# Redesigning a nanobody against a Pseudonocardiaceae TetR-domain protein

The target is a tetracycline repressor TetR C-terminal domain-containing protein from Pseudonocardiaceae.

Target sequence: MKPGSDPVSPELREGIALLAAYLLSSGRRLLEETPGYALYRLLEGARRALELLETAGEATPDLVAVRSQLDGVVFGPPADRDFATLLDNLCAGLVTALTQPDTAAEPAP

Starting nanobody, numbered sequentially: QVQLVESGGGLVQAGGSLRLSCAASGRTFGIYAMGWFRQAPGKEREFVAVVLLQLGITDYAHSVKGRFTISRDNAKNTVYLQMNSLKPEDTAVYYCAVQRMRDGDFTYDYWGQGTQVTVSS

Predicted structure:
């Protein structure tokens, strides 16, 4: 078991609860919104999840890169995008980040 | 600060067409959608159409569906409203607005000055 077997910090616990609240309120609003808003809400949710890992000191450089790409989509200038390709690339980047040995998130011995 | 300039309004006969433009300038980062609203004299401002700028997905008020088409040109920070089969009840001041996310909700936070559309019978 990693050294992080202690209880999560109060700050991380609150961040996760706030992310859950964001996702639930987003679902409630999607019942009435134009369907395309769902994609924006999901991208922001994913961005917030990765931001939590960074704030907790648990994000690898590859995870930070995925969050940075999400920043560009969510907060950057509007651009014509192939969202199917964008989402496929983001998912692949996330899977790659999660399947590599996590050497950057653990303290060196 | 975003600035919005509408153009293309005017007088047209029923059954005719007009194309409105709205150009955004200034701080355009973080704009998710742009929309058109209209306000007839003595009435409340009502939604007409919206386009999600990066997705290209559109939505319309029921009263204009099939007659109006919203589109965007992201390179020019501009949206258009093609208005076909115009009716006298389409007479109004047409406003462009930008939408950003605020506290998990999409909020129209900047509005143009409006352009008059008058449809004569």
């Amino acid at each position: 078991m990693k050294p992080g077997s202690d209880p999560v910090s109060p700050e991380l616990r609150e961040g996760i609860a706030l992310l859950a609240a964001y996702l639930l309120s987003s679902g409630r609003r999607l019942l009435e919104e134009t369907p395309g808003y769902a994609l924006y809400r999901l991208l922001e949710g994913a961005r917030r999840a990765l931001e939590l890992l960074e704030t907790a000191g648990e994000a690898t450089p590859d995870l930070v890169a995925v969050r940075s790409q999400l920043d560009g989509v969510v907060f950057g200038p509007p651009a014509d995008r192939d969202f199917a390709t964008l989402l496929d690339n983001l998912c692949a980047g996330l899977v790659t980040a999660l399947t590599q040995p996590d050497t950057a998130a653990e303290p060196a011995p | 600060q975003v600035q919005l300039v509408e153009s293309g309004g005017g007088l047209v006969q029923a059954g005719g067409s007009l194309r409105l433009s709205c150009a955004a300038s200034g701080r355009t980062f973080g704009i998710y959608a742009m929309g058109w609203f209209r306000q007839a004299p003595g009435k409340e401002r009502e939604f007409v159409a919206v386009v999600l700028l990066q997705l290209g997905i559109t939505d319309y008020a029921h009263s204009v569906k099939g007659r109006f088409t919203i589109s965007r040109d992201n390179a020019k920070n501009t949206v258009y409203l093609q208005m076909n089969s115009l009716k006298p009840e389409d007479t109004a001041v047409y406003y462009c607005a930008v939408q950003r996310m605020r506290d998990g909700d999409f909020t129209y936070d900047y509005w143009g000055q409006g352009t008059q559309v008058t449809v004569s019978s």

All structures and binding outcomes here are computed, not measured.

## Round 1: Gly104→Arg/Asp105→Gln

Q: Does Gly104→Arg/Asp105→Gln make the nanobody a weaker binder?

A: Yes, it is predicted to be far weaker, with no reliable pose. In the original CDR3, Gly104's backbone hydrogen-bonds to target Arg41, and Asp105 forms salt bridges with target Arg29 and Arg41. Removing an acid and adding a base probably suits this positive patch poorly. The starting design remains the template, the best design so far.

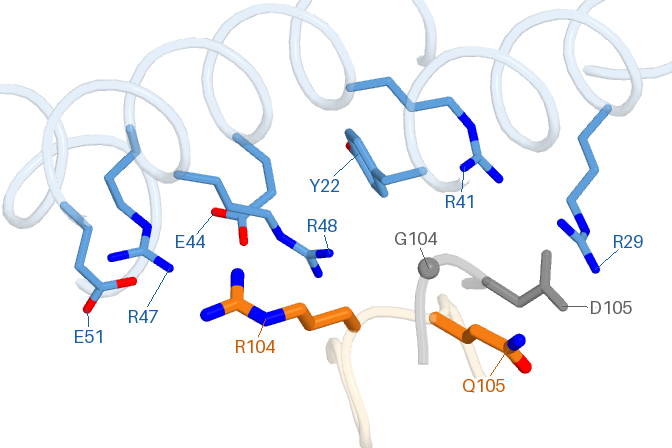
Gly104→Arg/Asp105→Gln laid onto the earlier pose near target Arg29 and Arg41, with old side chains gray, new ones orange and target residues blue. Each close-up shows one of several predicted models, with close polar atoms joined by dashes; only those that persist from model to model count as bonds in the text.

## Round 2: Gly30→Met/Leu53→Ile

Q: How does Gly30→Met/Leu53→Ile change affinity?

A: Predicted affinity falls sharply, and the complex cannot be placed with confidence. In the template, CDR1's Gly30 makes backbone hydrogen bonds with target Phe75 and Gly76, while CDR2's Leu53 rests on target Pro78. A side chain at 30 may obstruct that close approach, though either substitution could be responsible.

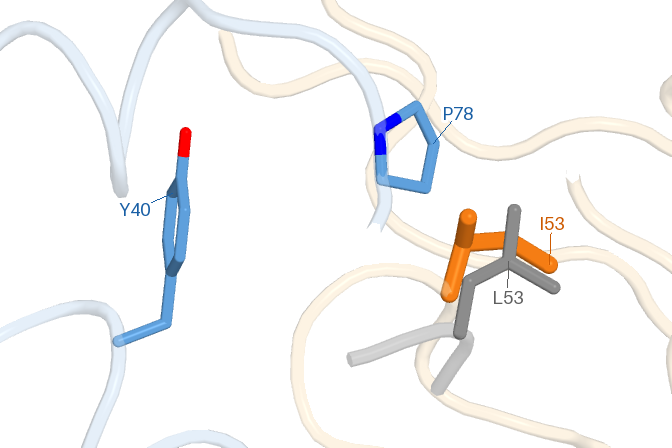
Leu53→Ile beside target Tyr40 and Pro78.

## Round 3: Leu52→Arg

Q: Does the Leu52→Arg variant outperform the template?

A: No, it is predicted to underperform badly and has no dependable pose. Leu52 in CDR2 lies against Gly36, Tyr37 and Tyr40 on a target helix. That largely nonpolar surface probably favors a compact hydrophobic residue over a long, charged one.

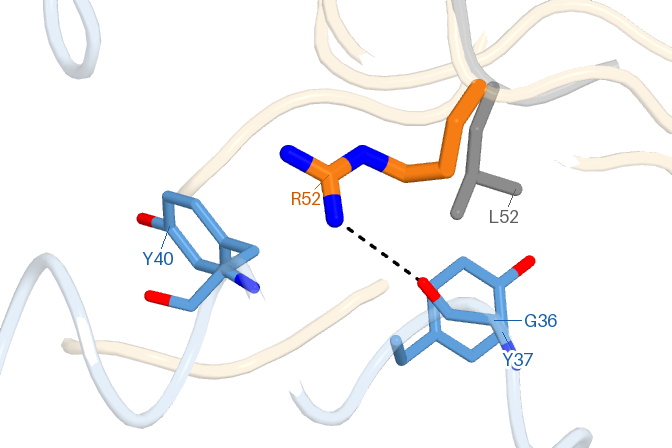
Leu52→Arg with target Gly36, Tyr37 and Tyr40.

## Round 4: Gly104→Glu/Asp105→Gln

Q: What is the binding outcome of Gly104→Glu/Asp105→Gln?

A: Modelled binding is impaired, and the pose is uncertain. The loop keeps its net charge, but the acid moves away from the position that pairs with target Arg29 and Arg41. Charge placement may matter, as may glycine's backbone freedom.

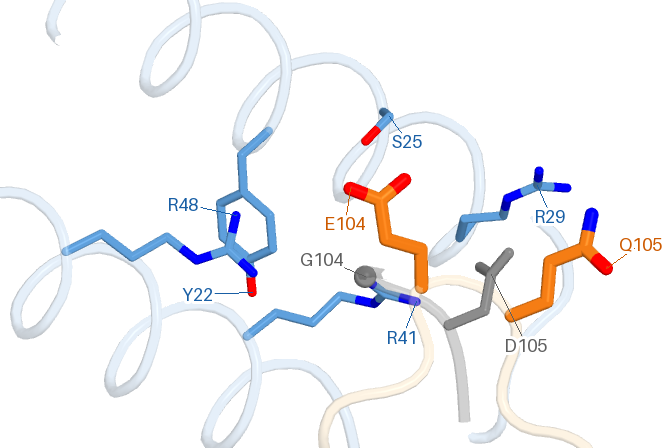
Gly104→Glu/Asp105→Gln near target Arg29, Arg41 and Arg48.

## Round 5: Ile31→Arg/Thr58→Ile

Q: Relative to the template, is Ile31→Arg/Thr58→Ile tighter or looser?

A: Looser, by prediction. Ile31 in CDR1 only grazes target Pro78, and Thr58 in CDR2 only grazes target Thr34. With so little contact to lose and no convincing pose for the variant, the drop goes unexplained.

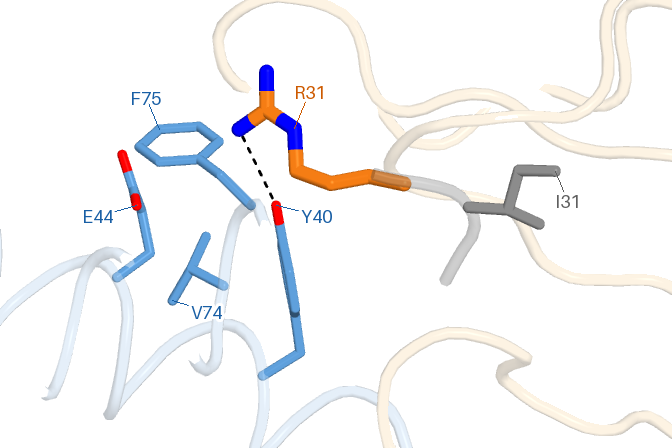
Ile31→Arg with target Tyr40, Glu44, Val74 and Phe75.

## Round 6: Gly104→Asn/Asp105→Tyr

Q: Would Gly104→Asn/Asp105→Tyr help or hurt the interaction?

A: It is expected to hurt, and no clear pose emerges. Both new residues can hydrogen-bond, but neither supplies a negative charge for target Arg29 and Arg41. Every variant here replaces Gly104 and Asp105 together, so their contributions cannot be separated.

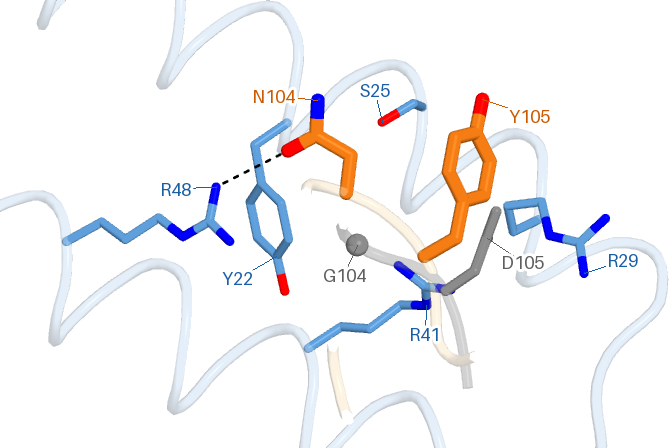
Gly104→Asn/Asp105→Tyr near target Tyr22, Arg29 and Arg41.

## Round 7: Leu52→Tyr

Q: Does Leu52→Tyr weaken binding?

A: Yes, the predicted loss is large, and the pose is unresolved. An aromatic ring might seem a natural partner for target Tyr37 and Tyr40, yet tyrosine fares poorly, as arginine does. Both are larger than leucine, which suggests limited room over target Gly36.

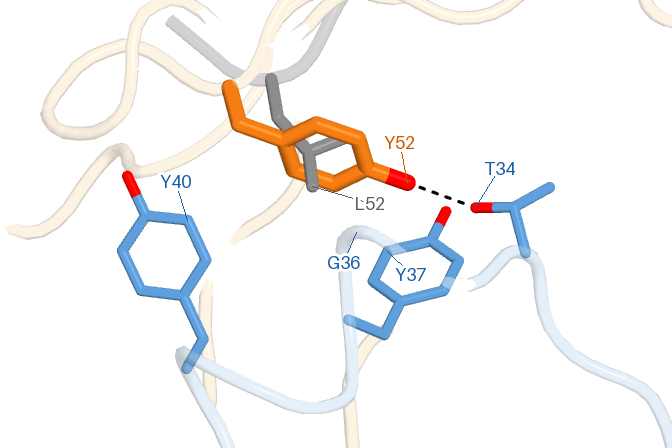
Leu52→Tyr with target Thr34, Gly36, Tyr37 and Tyr40.

## Round 8: Phe29→Asp/Ile31→Trp

Q: What does Phe29→Asp/Ile31→Trp do to affinity?

A: It raises predicted affinity, and this variant becomes the template. In CDR1, Asp29 touches target Pro77 as Phe29 did, while Trp31 packs against target Pro78, which isoleucine only brushed. Binder Tyr32 also shifts from target Val74 toward Gly36 and Tyr37. Aromatic rings often sit well on proline, making tryptophan a plausible contributor, but neither substitution is tested alone.

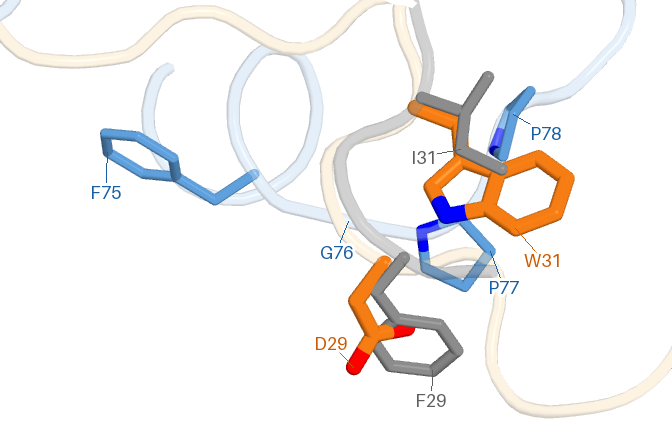
Phe29→Asp/Ile31→Trp beside target Pro77 and Pro78.

## Round 9: Gln54→Glu

Q: Does the Gln54→Glu variant bind better than the template?

A: Yes, it is predicted to outperform, and it is carried forward. Gln54 in CDR2 hydrogen-bonds to target Arg81 and the backbone of target Val73. Glutamate forms a salt bridge with Arg81, moves its backbone partner to target Ala79, and keeps the packing on target Pro78 and Phe83. Adding a complementary charge with almost no change in shape probably explains the gain, even though binder Arg72 loses its salt bridge to target Asp80.

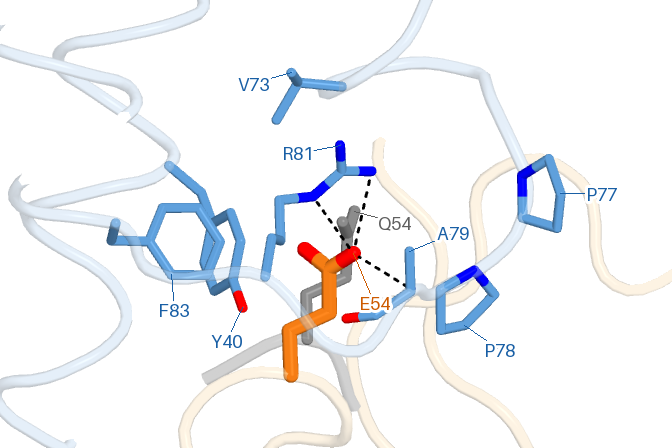
Gln54→Glu with target Pro78, Ala79, Arg81 and Phe83.

## Round 10: Leu55→Met

Q: How does binding fare with Leu55→Met?

A: It is severely impaired in the prediction. At this CDR2 position, methionine touches the same target residues as leucine: Gly36, Leu39, Tyr40 and Phe83. Farther away, binder Gly104 loses its hydrogen bond to target Arg41. The contacts hardly account for so large a drop, though a flexible, unbranched chain may fit less snugly.

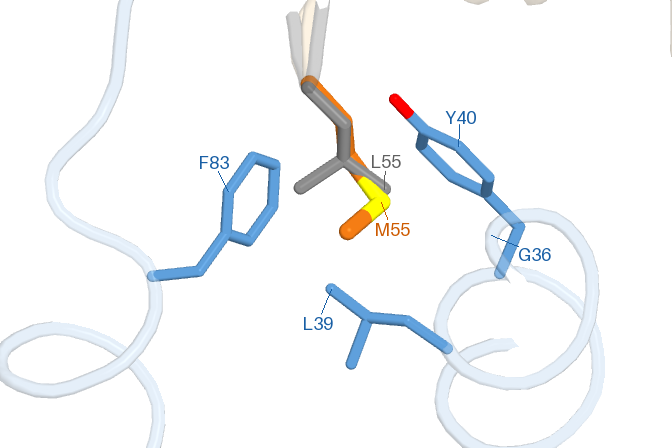
Leu55→Met among target Gly36, Leu39, Tyr40 and Phe83.

## Round 11: Thr28→Tyr/Gly30→Tyr

Q: Is Thr28→Tyr/Gly30→Tyr a tighter or a looser binder than the template?

A: It is predicted to be much looser, without a trustworthy pose. Thr28 in CDR1 only skims the target's Gly76–Pro78 loop, whereas Gly30 bonds to the target backbone. Bulky rings may hold the chains apart, and replacing Gly30 is common to this round and round 2.

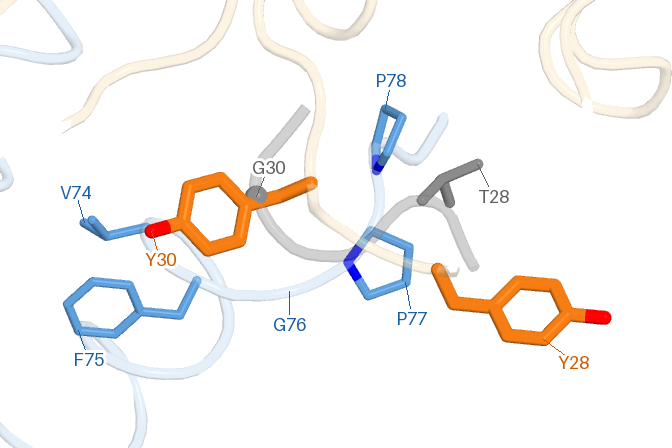
Thr28→Tyr/Gly30→Tyr along target residues Val74 to Pro78.

## Round 12: Tyr32→Val

Q: Would Tyr32→Val help or hurt?

A: It is predicted to help greatly, giving a new template. Tyr32 in CDR1 packs against target Tyr40 and Val74 and hydrogen-bonds to the latter's backbone. Valine gives up Val74 and nestles against target Tyr37 and Tyr40, while binder Asp103 gains a backbone hydrogen bond to target Arg48. The smaller side chain may let the nanobody settle better on the helix, outweighing the lost bond.

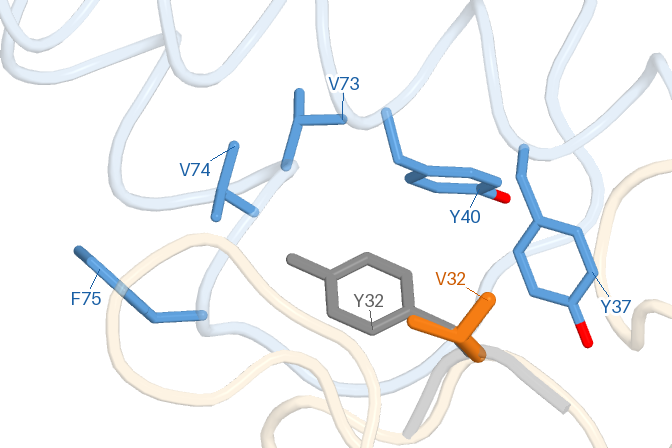
Tyr32→Val with target Tyr37, Tyr40 and Val74.

## Round 13: Gly30→Phe

Q: Does Gly30→Phe make the nanobody a weaker binder?

A: Yes, modelled binding is weaker. The ring finds target Tyr40, Val74 and Phe75, but glycine's backbone hydrogen bonds disappear, and binder Trp31 and Leu53 both come off target Pro78. This single substitution supports the suspicion from rounds 2 and 11 that CDR1 needs glycine here to lie close to the target.

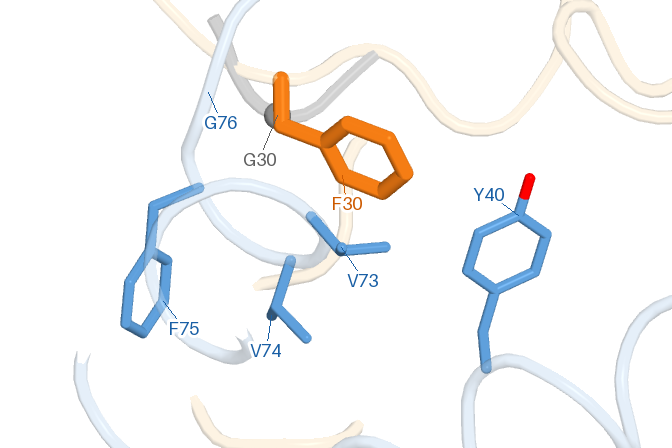
Gly30→Phe with target Tyr40, Val74, Phe75 and Gly76.

## Round 14: Leu55→Phe

Q: How does Leu55→Phe change affinity?

A: It lowers predicted affinity greatly. Phenylalanine keeps target Leu39 and Phe83 and reaches Tyr40 and Leu86, but leaves Gly36. Next door, binder Glu54 loses its hydrogen bond to target Tyr40 and its packing on Phe83. The ring seems to gain contacts at its neighbor's expense.

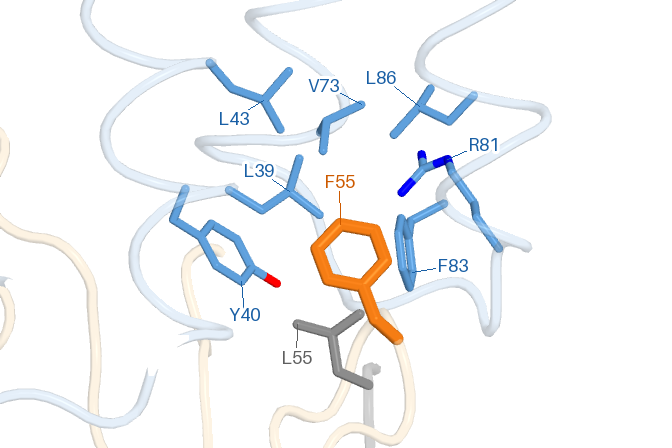
Leu55→Phe among target Leu39, Tyr40, Phe83 and Leu86.

## Round 15: Leu52→Phe/Leu53→Pro

Q: Does the Leu52→Phe/Leu53→Pro variant outperform the template?

A: No, it falls far behind in predicted binding. Phe52 spreads beyond target Gly36 and Tyr37 to Thr34 and Tyr40, while binder Val32 loses Tyr37. Pro53 lacks leucine's hold on target Pro78 and makes no consistent contact. Crowding at 52 and a restricted backbone at 53 could each contribute.

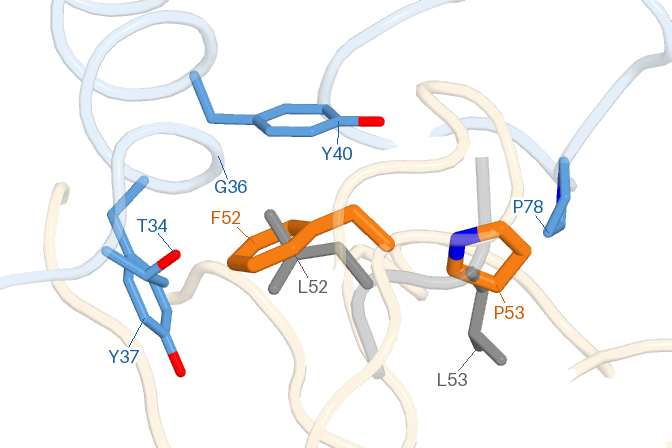
Leu52→Phe/Leu53→Pro with target Thr34, Tyr37, Tyr40 and Pro78.

## Round 16: Asp29→Gln

Q: What is the binding outcome of Asp29→Gln?

A: Predicted binding is essentially unchanged, so the template keeps aspartate. Asp29 now sits at the fringe of target Phe75, Gly76 and Pro77, and glutamine packs against Gly76 to no evident benefit. The charge at this CDR1 position appears dispensable.

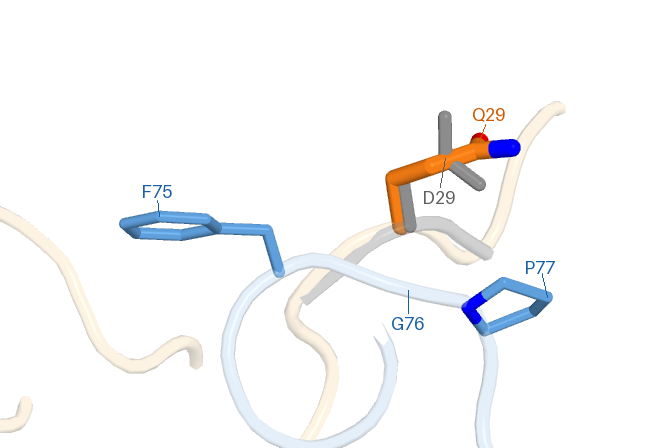
Asp29→Gln beside target Phe75, Gly76 and Pro77.

## Round 17: Leu52→Phe/Glu54→Asp

Q: Relative to the template, is Leu52→Phe/Glu54→Asp tighter or looser?

A: Far looser, according to the prediction. Asp54 preserves glutamate's salt bridge to target Arg81 and its hydrogen bonds to Tyr40 and Ala79. Phe52 again extends to target Thr34, binder Val32 again loses target Tyr37, and binder Gly104 loses a hydrogen bond to target Tyr22. The repeated pattern points toward bulk at 52, though the shorter acid may also carry a cost.

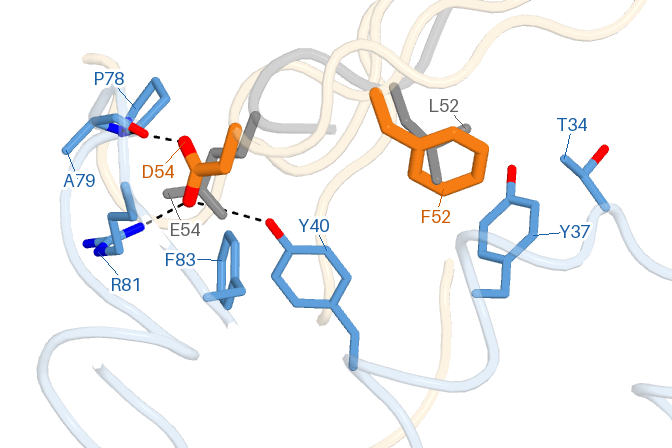
Leu52→Phe/Glu54→Asp with target Thr34, Tyr37, Tyr40 and Arg81.

## Round 18: Leu55→Val

Q: Would Leu55→Val help or hurt the interaction?

A: It is expected to hurt. The shorter valine still meets target Phe83 but no longer reaches Gly36 or Leu39. Since methionine and phenylalanine also fall short, this site probably selects for leucine's particular length and branching, beyond simple hydrophobicity.

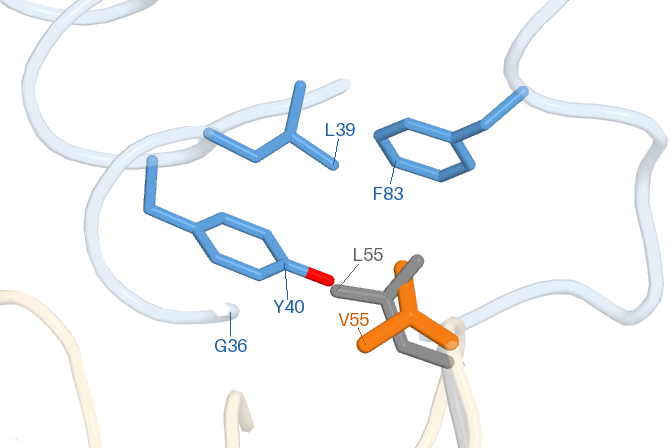
Leu55→Val with target Gly36, Leu39, Tyr40 and Phe83.

## The resulting design: Phe29→Asp/Ile31→Trp/Tyr32→Val/Gln54→Glu

The best design overall is the round 12 template, which combines the substitutions from rounds 8, 9 and 12. It is predicted to bind far better than the starting nanobody, with a confidently modelled interface.

Final sequence: QVQLVESGGGLVQAGGSLRLSCAASGRTDGWVAMGWFRQAPGKEREFVAVVLLELGITDYAHSVKGRFTISRDNAKNTVYLQMNSLKPEDTAVYYCAVQRMRDGDFTYDYWGQGTQVTVSS

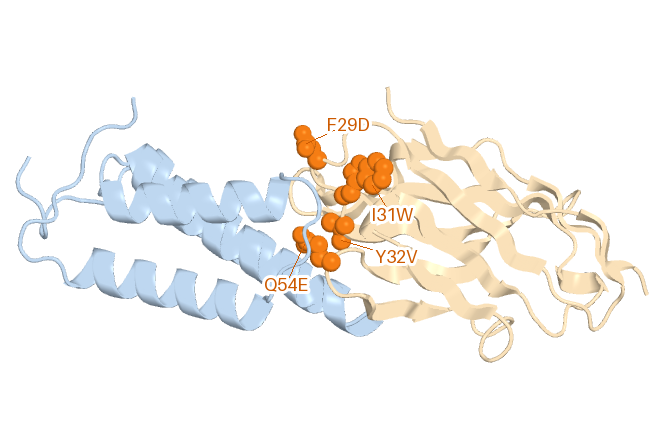
The final complex, with the target pale blue, the binder pale orange and side chains that differ from the start shown as orange spheres.

## What this target wants from a binder

Against the target surface formed by Gly36, Tyr37, Leu39, Tyr40 and Phe83, the predictions favor modest hydrophobic side chains: valine at binder position 32 and leucine at 52 and 55. Binder Gln99, Met101 and Phe106 also meet the target's tyrosines, and Asp59 hydrogen-bonds to target Thr34, though none of these is varied.

Along the target's Phe75–Pro78 stretch, they favor glycine at binder position 30 for backbone hydrogen bonding, with Trp31 and Leu53 resting on the proline. Position 29 accepts aspartate or glutamine about equally.

Opposite the target's arginines, they favor acids. Binder Glu54 pairs with target Arg81, binder Asp105 with target Arg29 and Arg41, and binder Asp103 with target Arg48. Only the benefit of Glu54 is isolated by a single substitution.

The predictions argue against adding a side chain at binder position 30, enlarging Leu52, reshaping Leu55 or replacing the Gly104–Asp105 pair. A larger side chain that touches more of this target often does so while existing contacts slip away.